Student: The target is a bacterial thioesterase, with this sequence: MLSREQIKFRDSFSSSLKQRLFYFKNLPMALISGIKLIRLDEEKSVAEVPYRWRNKNPFKSMYFAVLSMAAELSTGAPALLALKGTNADVVLIIVGLKANFVKKATTKITFTCEDFAVFSQALPQLREVNDTVEVTAKTIGKDANDDEVANFEFTWSFKLRS

The starting binder is: GEEEMAEAFAAARGIMQQFVPAFESPEVAELAANVYSLKDFEKLLKKARKQAKKLGTDPANDLLEFFETFYEAVKALEAELSQ

Backbone model:
């Protein structure tokens, strides 16, 4: 059950204006690529990335780094949502990623992460200042035909500051 | 504040300059280099829309959409700072 602060954070992404402000301030590459978060709740985090001229590689497939940014956003959003359930000052960074590209990405791609619970269950391990915990979250990218084009794992490190 | 808006317009100018060749227009390039206000940005967008329609190319059309999205983000920042 989400806290009031988590509900406020989740609901800020339902506003196109607030989401654009977040990207402008914190993640300008999301504006450039057109990546957007279209769902965030306890069950799913869903990011979209458009198949557009600026996102293509020279072979007319979506550039792998753009796919990776959308995949990252889909896992980072539930990580941030889990953090909003705590009053602690926690630093969050990516420490690893793995990717498999299984089909050419030639349409809009949708990345879905279902791992909010993995983040939420891990954060109580942060008990003392400088404690760390790593969480690996999975996300699957599907094209407009619902075919998997890529899968990623992102390892997020949380460190308790106070 | 005024400093945050100046930084936003400087970022807009720097980013847009990388893409203005796609419009094949010295006028669009000049306007993009001189965006210091939302009014300047709107002037750029008016010209860029006409040029993209003339060209009809994927790069011009896609970058017009990006410039319009960037304009909306800067406009949203101004609205937030005025609250």
């Amino acid at each position: 059950m989400l806290s009031r602060e988590q509900i406020k954070f989740r609901d800020s992404f339902s506003s196109s204006l607030k989401q654009r402000l977040f990207y402008f301030k914190n993640l300008p590459m999301a504006l450039i690529s057109g990546i957007k978060l279209i769902r965030l709740d306890e069950e799913k985090s869903v990011a979209e990335v458009p198949y557009r001229w600026r996102n293509k590689n020279p072979f007319k497939s979506m550039y792998f780094a753009v796919l990776s940014m959308a995949a990252e956003l889909s896992t980072g959003a539930p990580a941030l949502l889990a953090l909003k359930g705590t009053n602690a000052d926690v630093v969050l960074i990516i420490v690893g990623l793995k990717a498999n590209f299984v089909k050419k990405a030639t349409t809009k791609i949708t990345f879905t992460c279902e791992d909010f619970a993995v983040f939420s269950q891990a954060l109580p391990q942060l008990r003392e200042v400088n404690d760390t915990v790593e969480v690996t979250a999975k996300t699957i990218g599907k094209d407009a035909n619902d075919d998997e084009v890529a899968n990623f794992e992102f390892t997020w490190s949380f460190k308790l500051r106070s | 504040g005024e400093e945050e808006m100046a930084e936003a317009f400087a970022a807009a100018r720097g980013i847009m300059q990388q893409f203005v060749p796609a419009f094949e227009s010295p006028e669009v390039a000049e306007l993009a280099a001189n965006v210091y206000s939302l009014k300047d940005f709107e002037k750029l967008l008016k010209k860029a829309r006409k040029q993209a329609k003339k060209l009809g190319t994927d790069p011009a059309n896609d970058l017009l959409e990006f410039f319009e999205t960037f304009y909306e983000a800067v406009k949203a920042l101004e609205a937030e700072l005025s609250q």

Tutor: All the structures and binding outcomes we discuss are a model's predictions, not measurements.

Student: Round one changes D to E at position 58, in the binder's fourth helix. What happens?

Tutor: Predicted affinity is about the same, so the start remains the working design. The replacement lengthens the side chain and keeps its negative charge. The model cannot place either version reliably on the target.

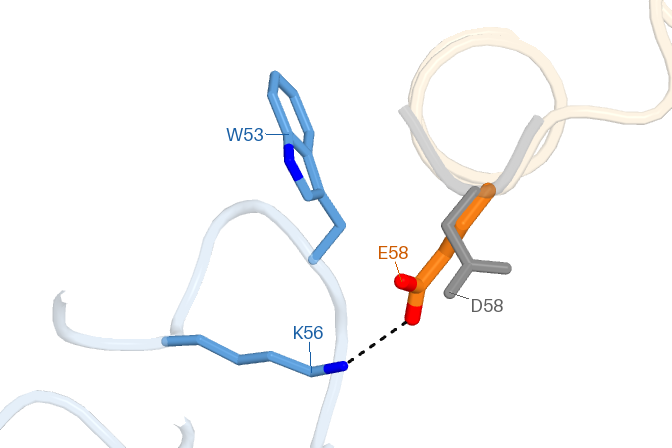
D to E at position 58 with target W53 and K56, showing the old side chain in gray, the new one in orange and target residues in blue. These views use one predicted model apiece and draw its polar contacts as dashes; the description keeps to bonds found in a majority of the models.

Student: What about V to I at position 74, in the same helix?

Tutor: Binding looks about as likely as before, and V74 stays. Isoleucine adds a little hydrophobic bulk, but the binder's placement is still uncertain, leaving no dependable contacts to compare.

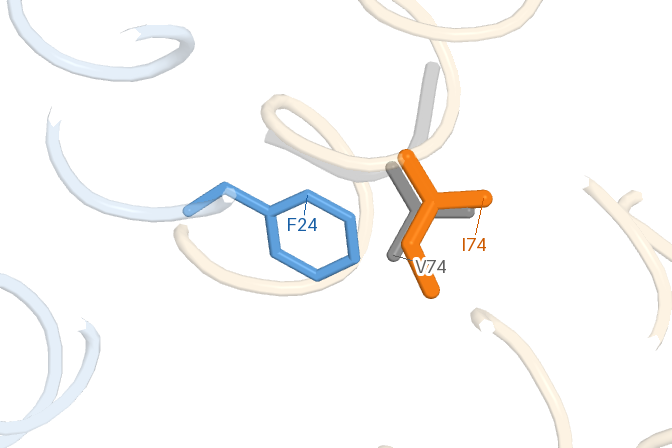
V to I at position 74, with target F24.

Student: Round three makes it D to M at position 62, also in helix 4.

Tutor: That is predicted to be harmful, so D62 is kept. A charged side chain becomes a flexible, nonpolar one. With neither version convincingly positioned, contacts cannot explain the decline.

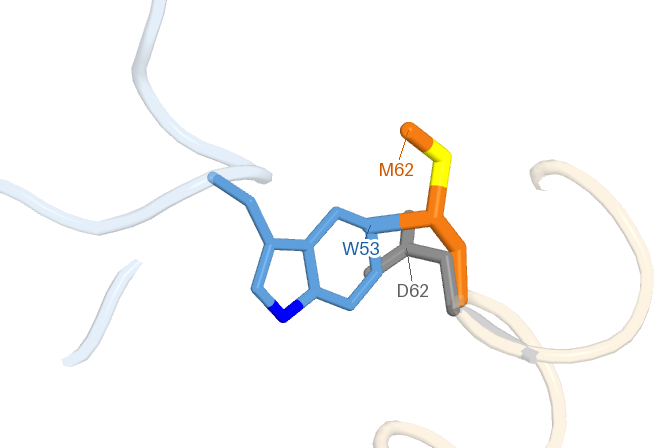
D to M at position 62, with target W53 and the old binder laid onto the new pose.

Student: Round four pairs L to I at position 63 with E to I at position 65. How do they fare?

Tutor: Predicted binding is weaker, and neither is carried forward. The pair removes a charge and puts two beta-branched residues into helix 4. The complex remains uncertain, and we cannot tell which replacement is responsible.

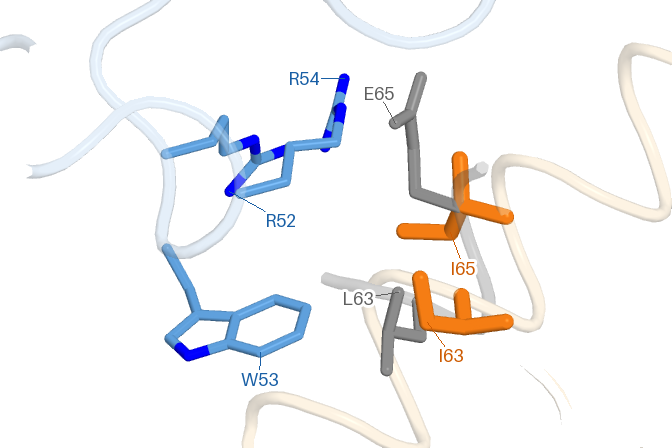
L to I at position 63 and E to I at position 65, with target R52, W53 and R54.

Student: Round five combines A to R at position 11 with A to V at position 73.

Tutor: By the model, this design is far more likely to bind, and it becomes the working design. There is now a well-defined interface. In helix 1, the binder's R11 lies against target F24 and hydrogen bonds to its backbone. In helix 4, V73 nestles against target R20, L21 and F24.

Both make chemical sense: arginine has a long stem to cover a ring and a tip that donates hydrogen bonds, while valine offers more nonpolar surface than alanine. Because they arrive together, neither can take the credit alone.

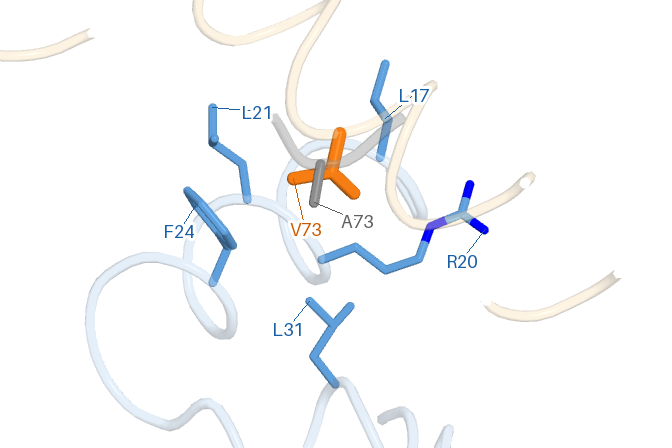
A to V at position 73, with target L17, R20, L21, F24 and L31.

Student: Round six returns to D to E at position 58, now on this working design. What does it do here?

Tutor: It is predicted to be harmless but no real help, so D58 stays. The aspartate only grazes target W53 and K56, whereas the longer glutamate rests against W53 and forms a salt bridge with K56. Extra contacts do not necessarily make a better design.

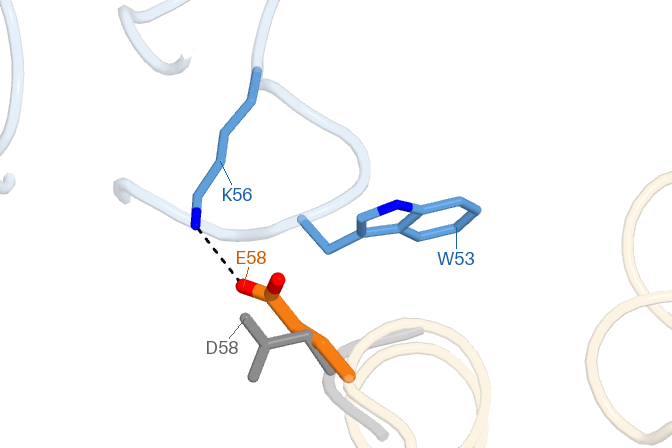
D to E at position 58, with target W53 and K56.

Student: And L to T at position 63, in helix 4?

Tutor: Predicted affinity increases, and T63 joins the working design. The leucine sits against target W53, which the smaller, more polar threonine hardly reaches. Meanwhile, the binder's F19 gains a contact with target R54. Less bulk here may let the binder settle differently against the target, though that is an inference.

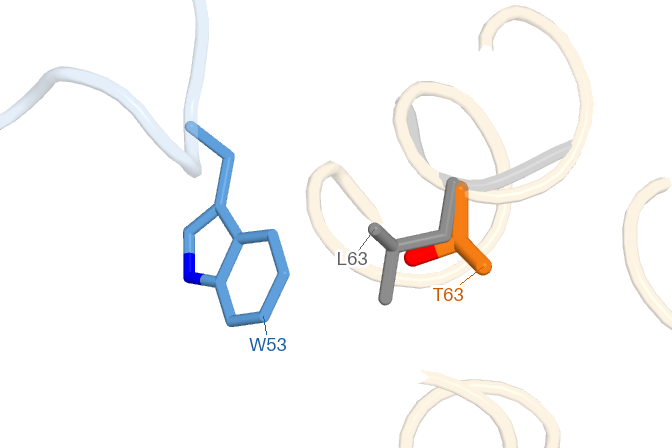
L to T at position 63, with target W53.

Student: Round eight moves a turn along that helix, with F to W at position 66.

Tutor: The model makes this one less likely to bind, so F66 stays. Phenylalanine touches target L31, I32 and R54, while tryptophan keeps only I32 and R54. Elsewhere, binder V74 gains target F24, but binder F19 loses target R54. The larger ring may be awkward to accommodate, shifting the neighboring contacts.

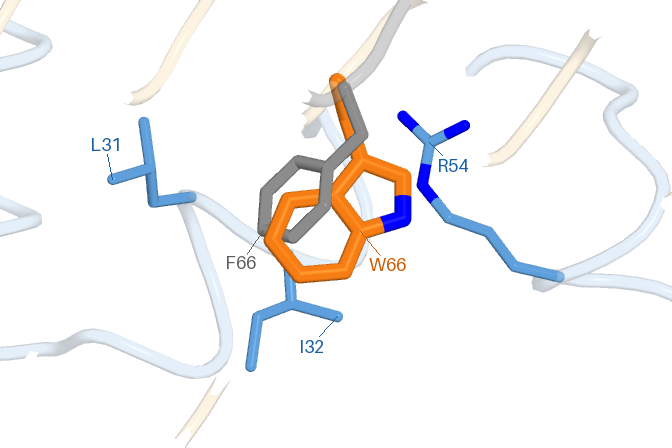
F to W at position 66, with target L31, I32 and R54.

Student: What does F to P at position 66 do?

Tutor: Predicted binding is far weaker, and the replacement is dropped. Where phenylalanine meets target L31, I32 and R54, the proline version has no reliable placement at all. Proline lacks the backbone hydrogen needed for helical hydrogen bonding, so it probably distorts helix 4 as well as removing the ring.

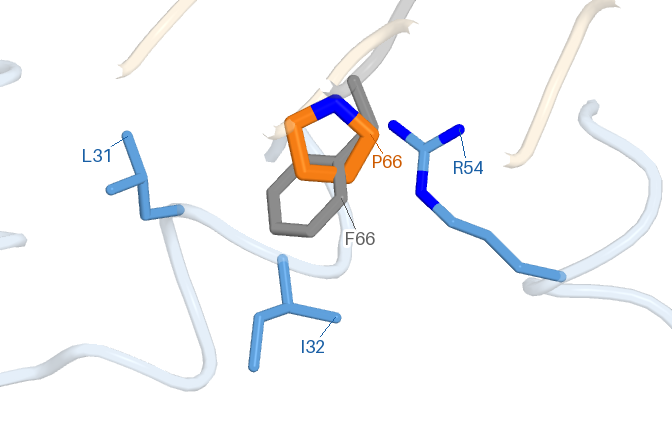
F to P at position 66, with target L31, I32 and R54.

Student: Round ten is F to L at position 70, another turn along helix 4.

Tutor: Predicted affinity increases greatly, and L70 enters the working design. Phenylalanine contacts target F24 and L31, and leucine keeps just F24. However, the binder's I15 and V74 now reach F24 too. A plausible reading is that the smaller side chain lets helices 1 and 4 close around that target ring.

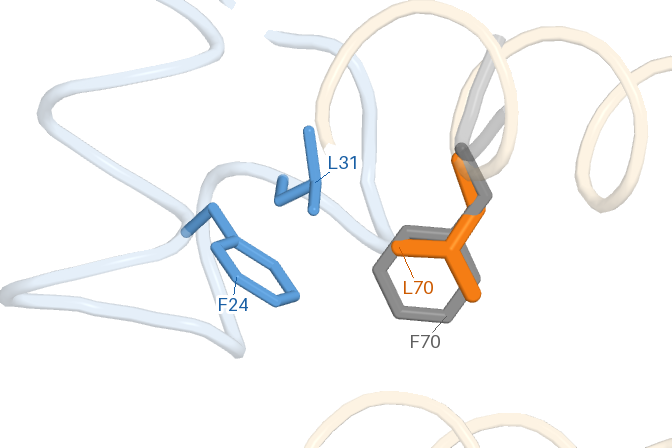
F to L at position 70, with target F24 and L31.

Student: Over in helix 1, how does A to L at position 8 turn out?

Tutor: It is predicted to be harmful, so A8 remains. Both side chains touch target F24. With leucine, binder L77 gains contacts with target F24 and K25, and binder E65 leans against target R52, but the salt bridge from binder E80 to target K25 disappears. The added bulk may push the interface into a less favorable arrangement.

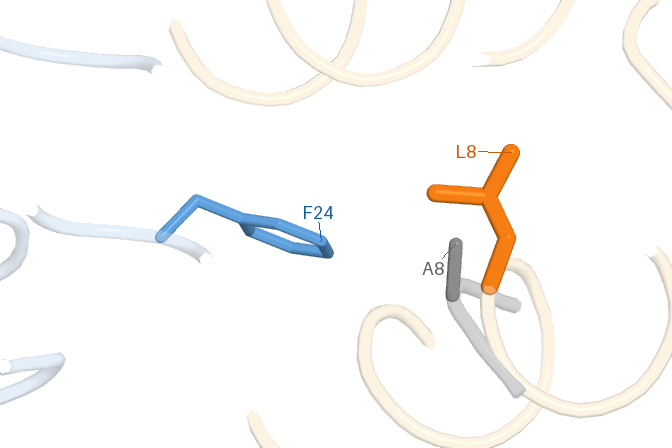
A to L at position 8, with target F24.

Student: Round twelve has E to D at position 30, in helix 2, along with F to L at position 66.

Tutor: Predicted binding is essentially unchanged, and the working design stays as it is. Neither residue at position 30 has a consistent contact with the target. Leucine at 66 keeps target R54 but gives up L31 and I32.

Elsewhere, binder I15 loses target F24, and binder D62 loses its hydrogen bond to the backbone of target W53 while its own backbone gains one to target R54. Binder E65 picks up packing with target R52 and a salt bridge to R54. These shifts may offset one another, though the two replacements cannot be judged separately. Since leucine also loses target L31, that loss alone is unlikely to explain the tryptophan result.

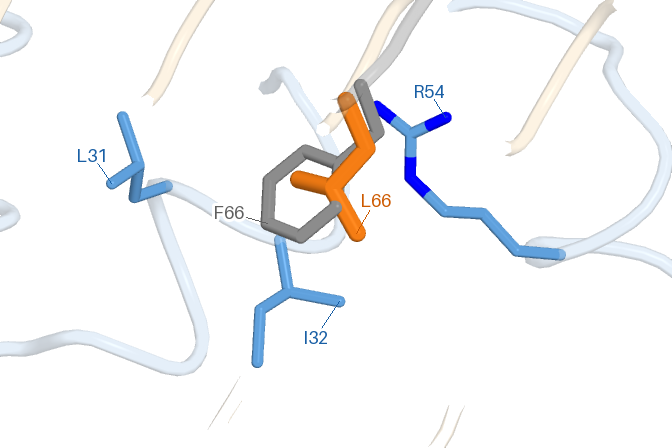
F to L at position 66, with target L31, I32 and R54.

Student: What follows from V to F at position 73, in helix 4?

Tutor: The design is far less likely to bind, by the model, so V73 is retained. Valine fits against target R20, L21 and F24, but with phenylalanine the model no longer settles on a binding arrangement. This spot on the target's helix probably has too little room for an aromatic ring.

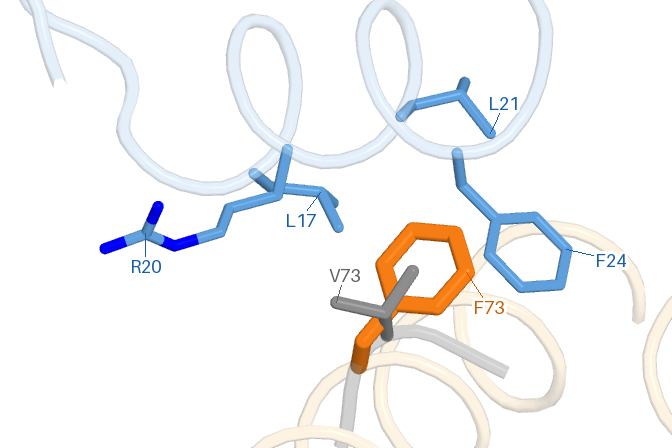
V to F at position 73, with target L17, R20, L21 and F24.

Student: Round fourteen changes F to Q at position 19, in helix 1.

Tutor: Predicted affinity decreases sharply, and F19 stays. Its ring lies against target I32 and R54, which glutamine only brushes. Binder I15 gains target P28, and the backbone of binder D62 gains a hydrogen bond to target R54. Against that, D62 loses its hydrogen bond to the backbone of target W53, and the salt bridges from binder D58 and E80 to target K56 and K25 both go. The ring seems to be an anchor that a flexible polar side chain cannot replace.

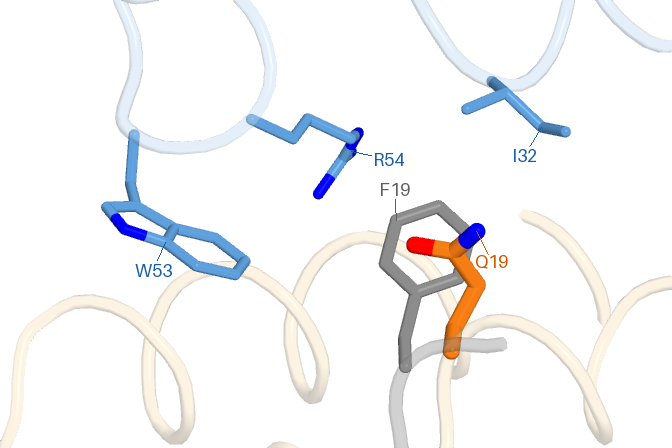
F to Q at position 19, with target I32, W53 and R54.

Student: How about E to Q at position 65, back in helix 4?

Tutor: The prediction is neutral, so E65 is kept. Glutamate forms a salt bridge with R52 in a target loop. Glutamine gives up the charge, but rests against R52 and hydrogen bonds to target R54. That suggests this particular salt bridge is dispensable when other contacts take its place.

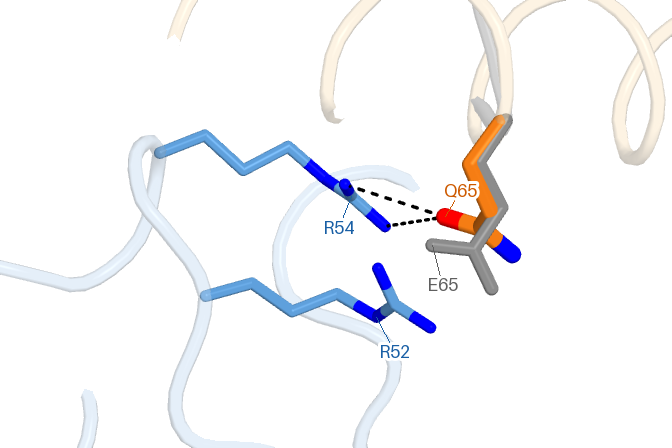
E to Q at position 65, with target R52 and R54.

Student: And P to W at position 59, near the start of that helix?

Tutor: Modelled binding is weaker, and P59 stays. Either residue contacts target W53, but with tryptophan, binder D58 loses its salt bridge to target K56 and binder D62 loses its hydrogen bond to the W53 backbone. The large ring may displace these neighbors. Proline is often well tolerated in a helix's first turn, which could explain why it suits position 59 and not 66.

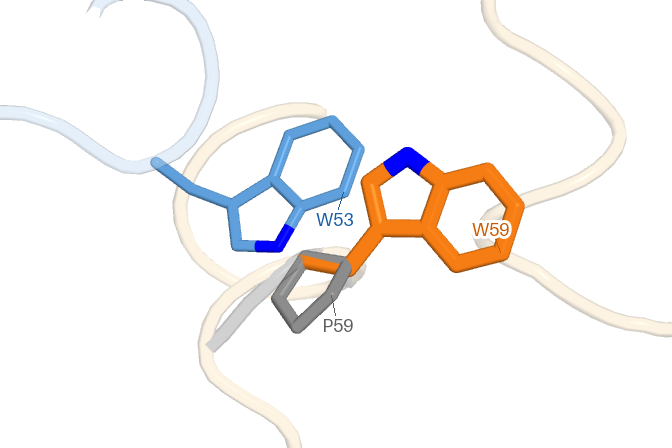
P to W at position 59, with target W53.

Student: Which design ranks highest overall?

Tutor: The working design from round ten, which the model finds far more likely to bind than the start. It carries A to R at position 11, L to T at position 63, F to L at position 70 and A to V at position 73.

Its sequence is: GEEEMAEAFARARGIMQQFVPAFESPEVAELAANVYSLKDFEKLLKKARKQAKKLGTDPANDTLEFFETLYEVVKALEAELSQ

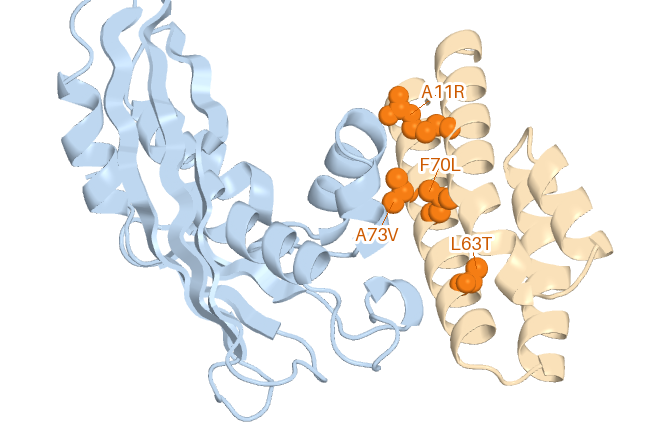
The whole final complex, with the target in pale blue, the binder in pale orange and side chains that differ from the start as orange spheres.

Student: So what does this target want from a binder?

Tutor: The predictions favor a snug, largely nonpolar surface on helices 1 and 4. Binder A8, R11, I15, L70, V73 and V74 gather around target F24, with R11 also bonding to its backbone. Size matters here: alanine is preferred to leucine at 8, while leucine at 70 and valine at 73 both do far better than phenylalanine. Nearby, binder A76 and L77 cover target L17 and L21.

Against target I32 and R54, the predictions favor phenylalanine at binder positions 19 and 66, although leucine appears tolerable at 66. Beside target W53, they favor the compact P59 and T63. The binder's acidic D58, D62, E65 and E80 pair with target K56, R54, R52 and K25, respectively, with glutamate acceptable at 58 and glutamine at 65.

By the model, the things to avoid are extra bulk at 8, 59, 66, 70 or 73, a polar residue like glutamine in place of the ring at 19, and proline in the middle of helix 4.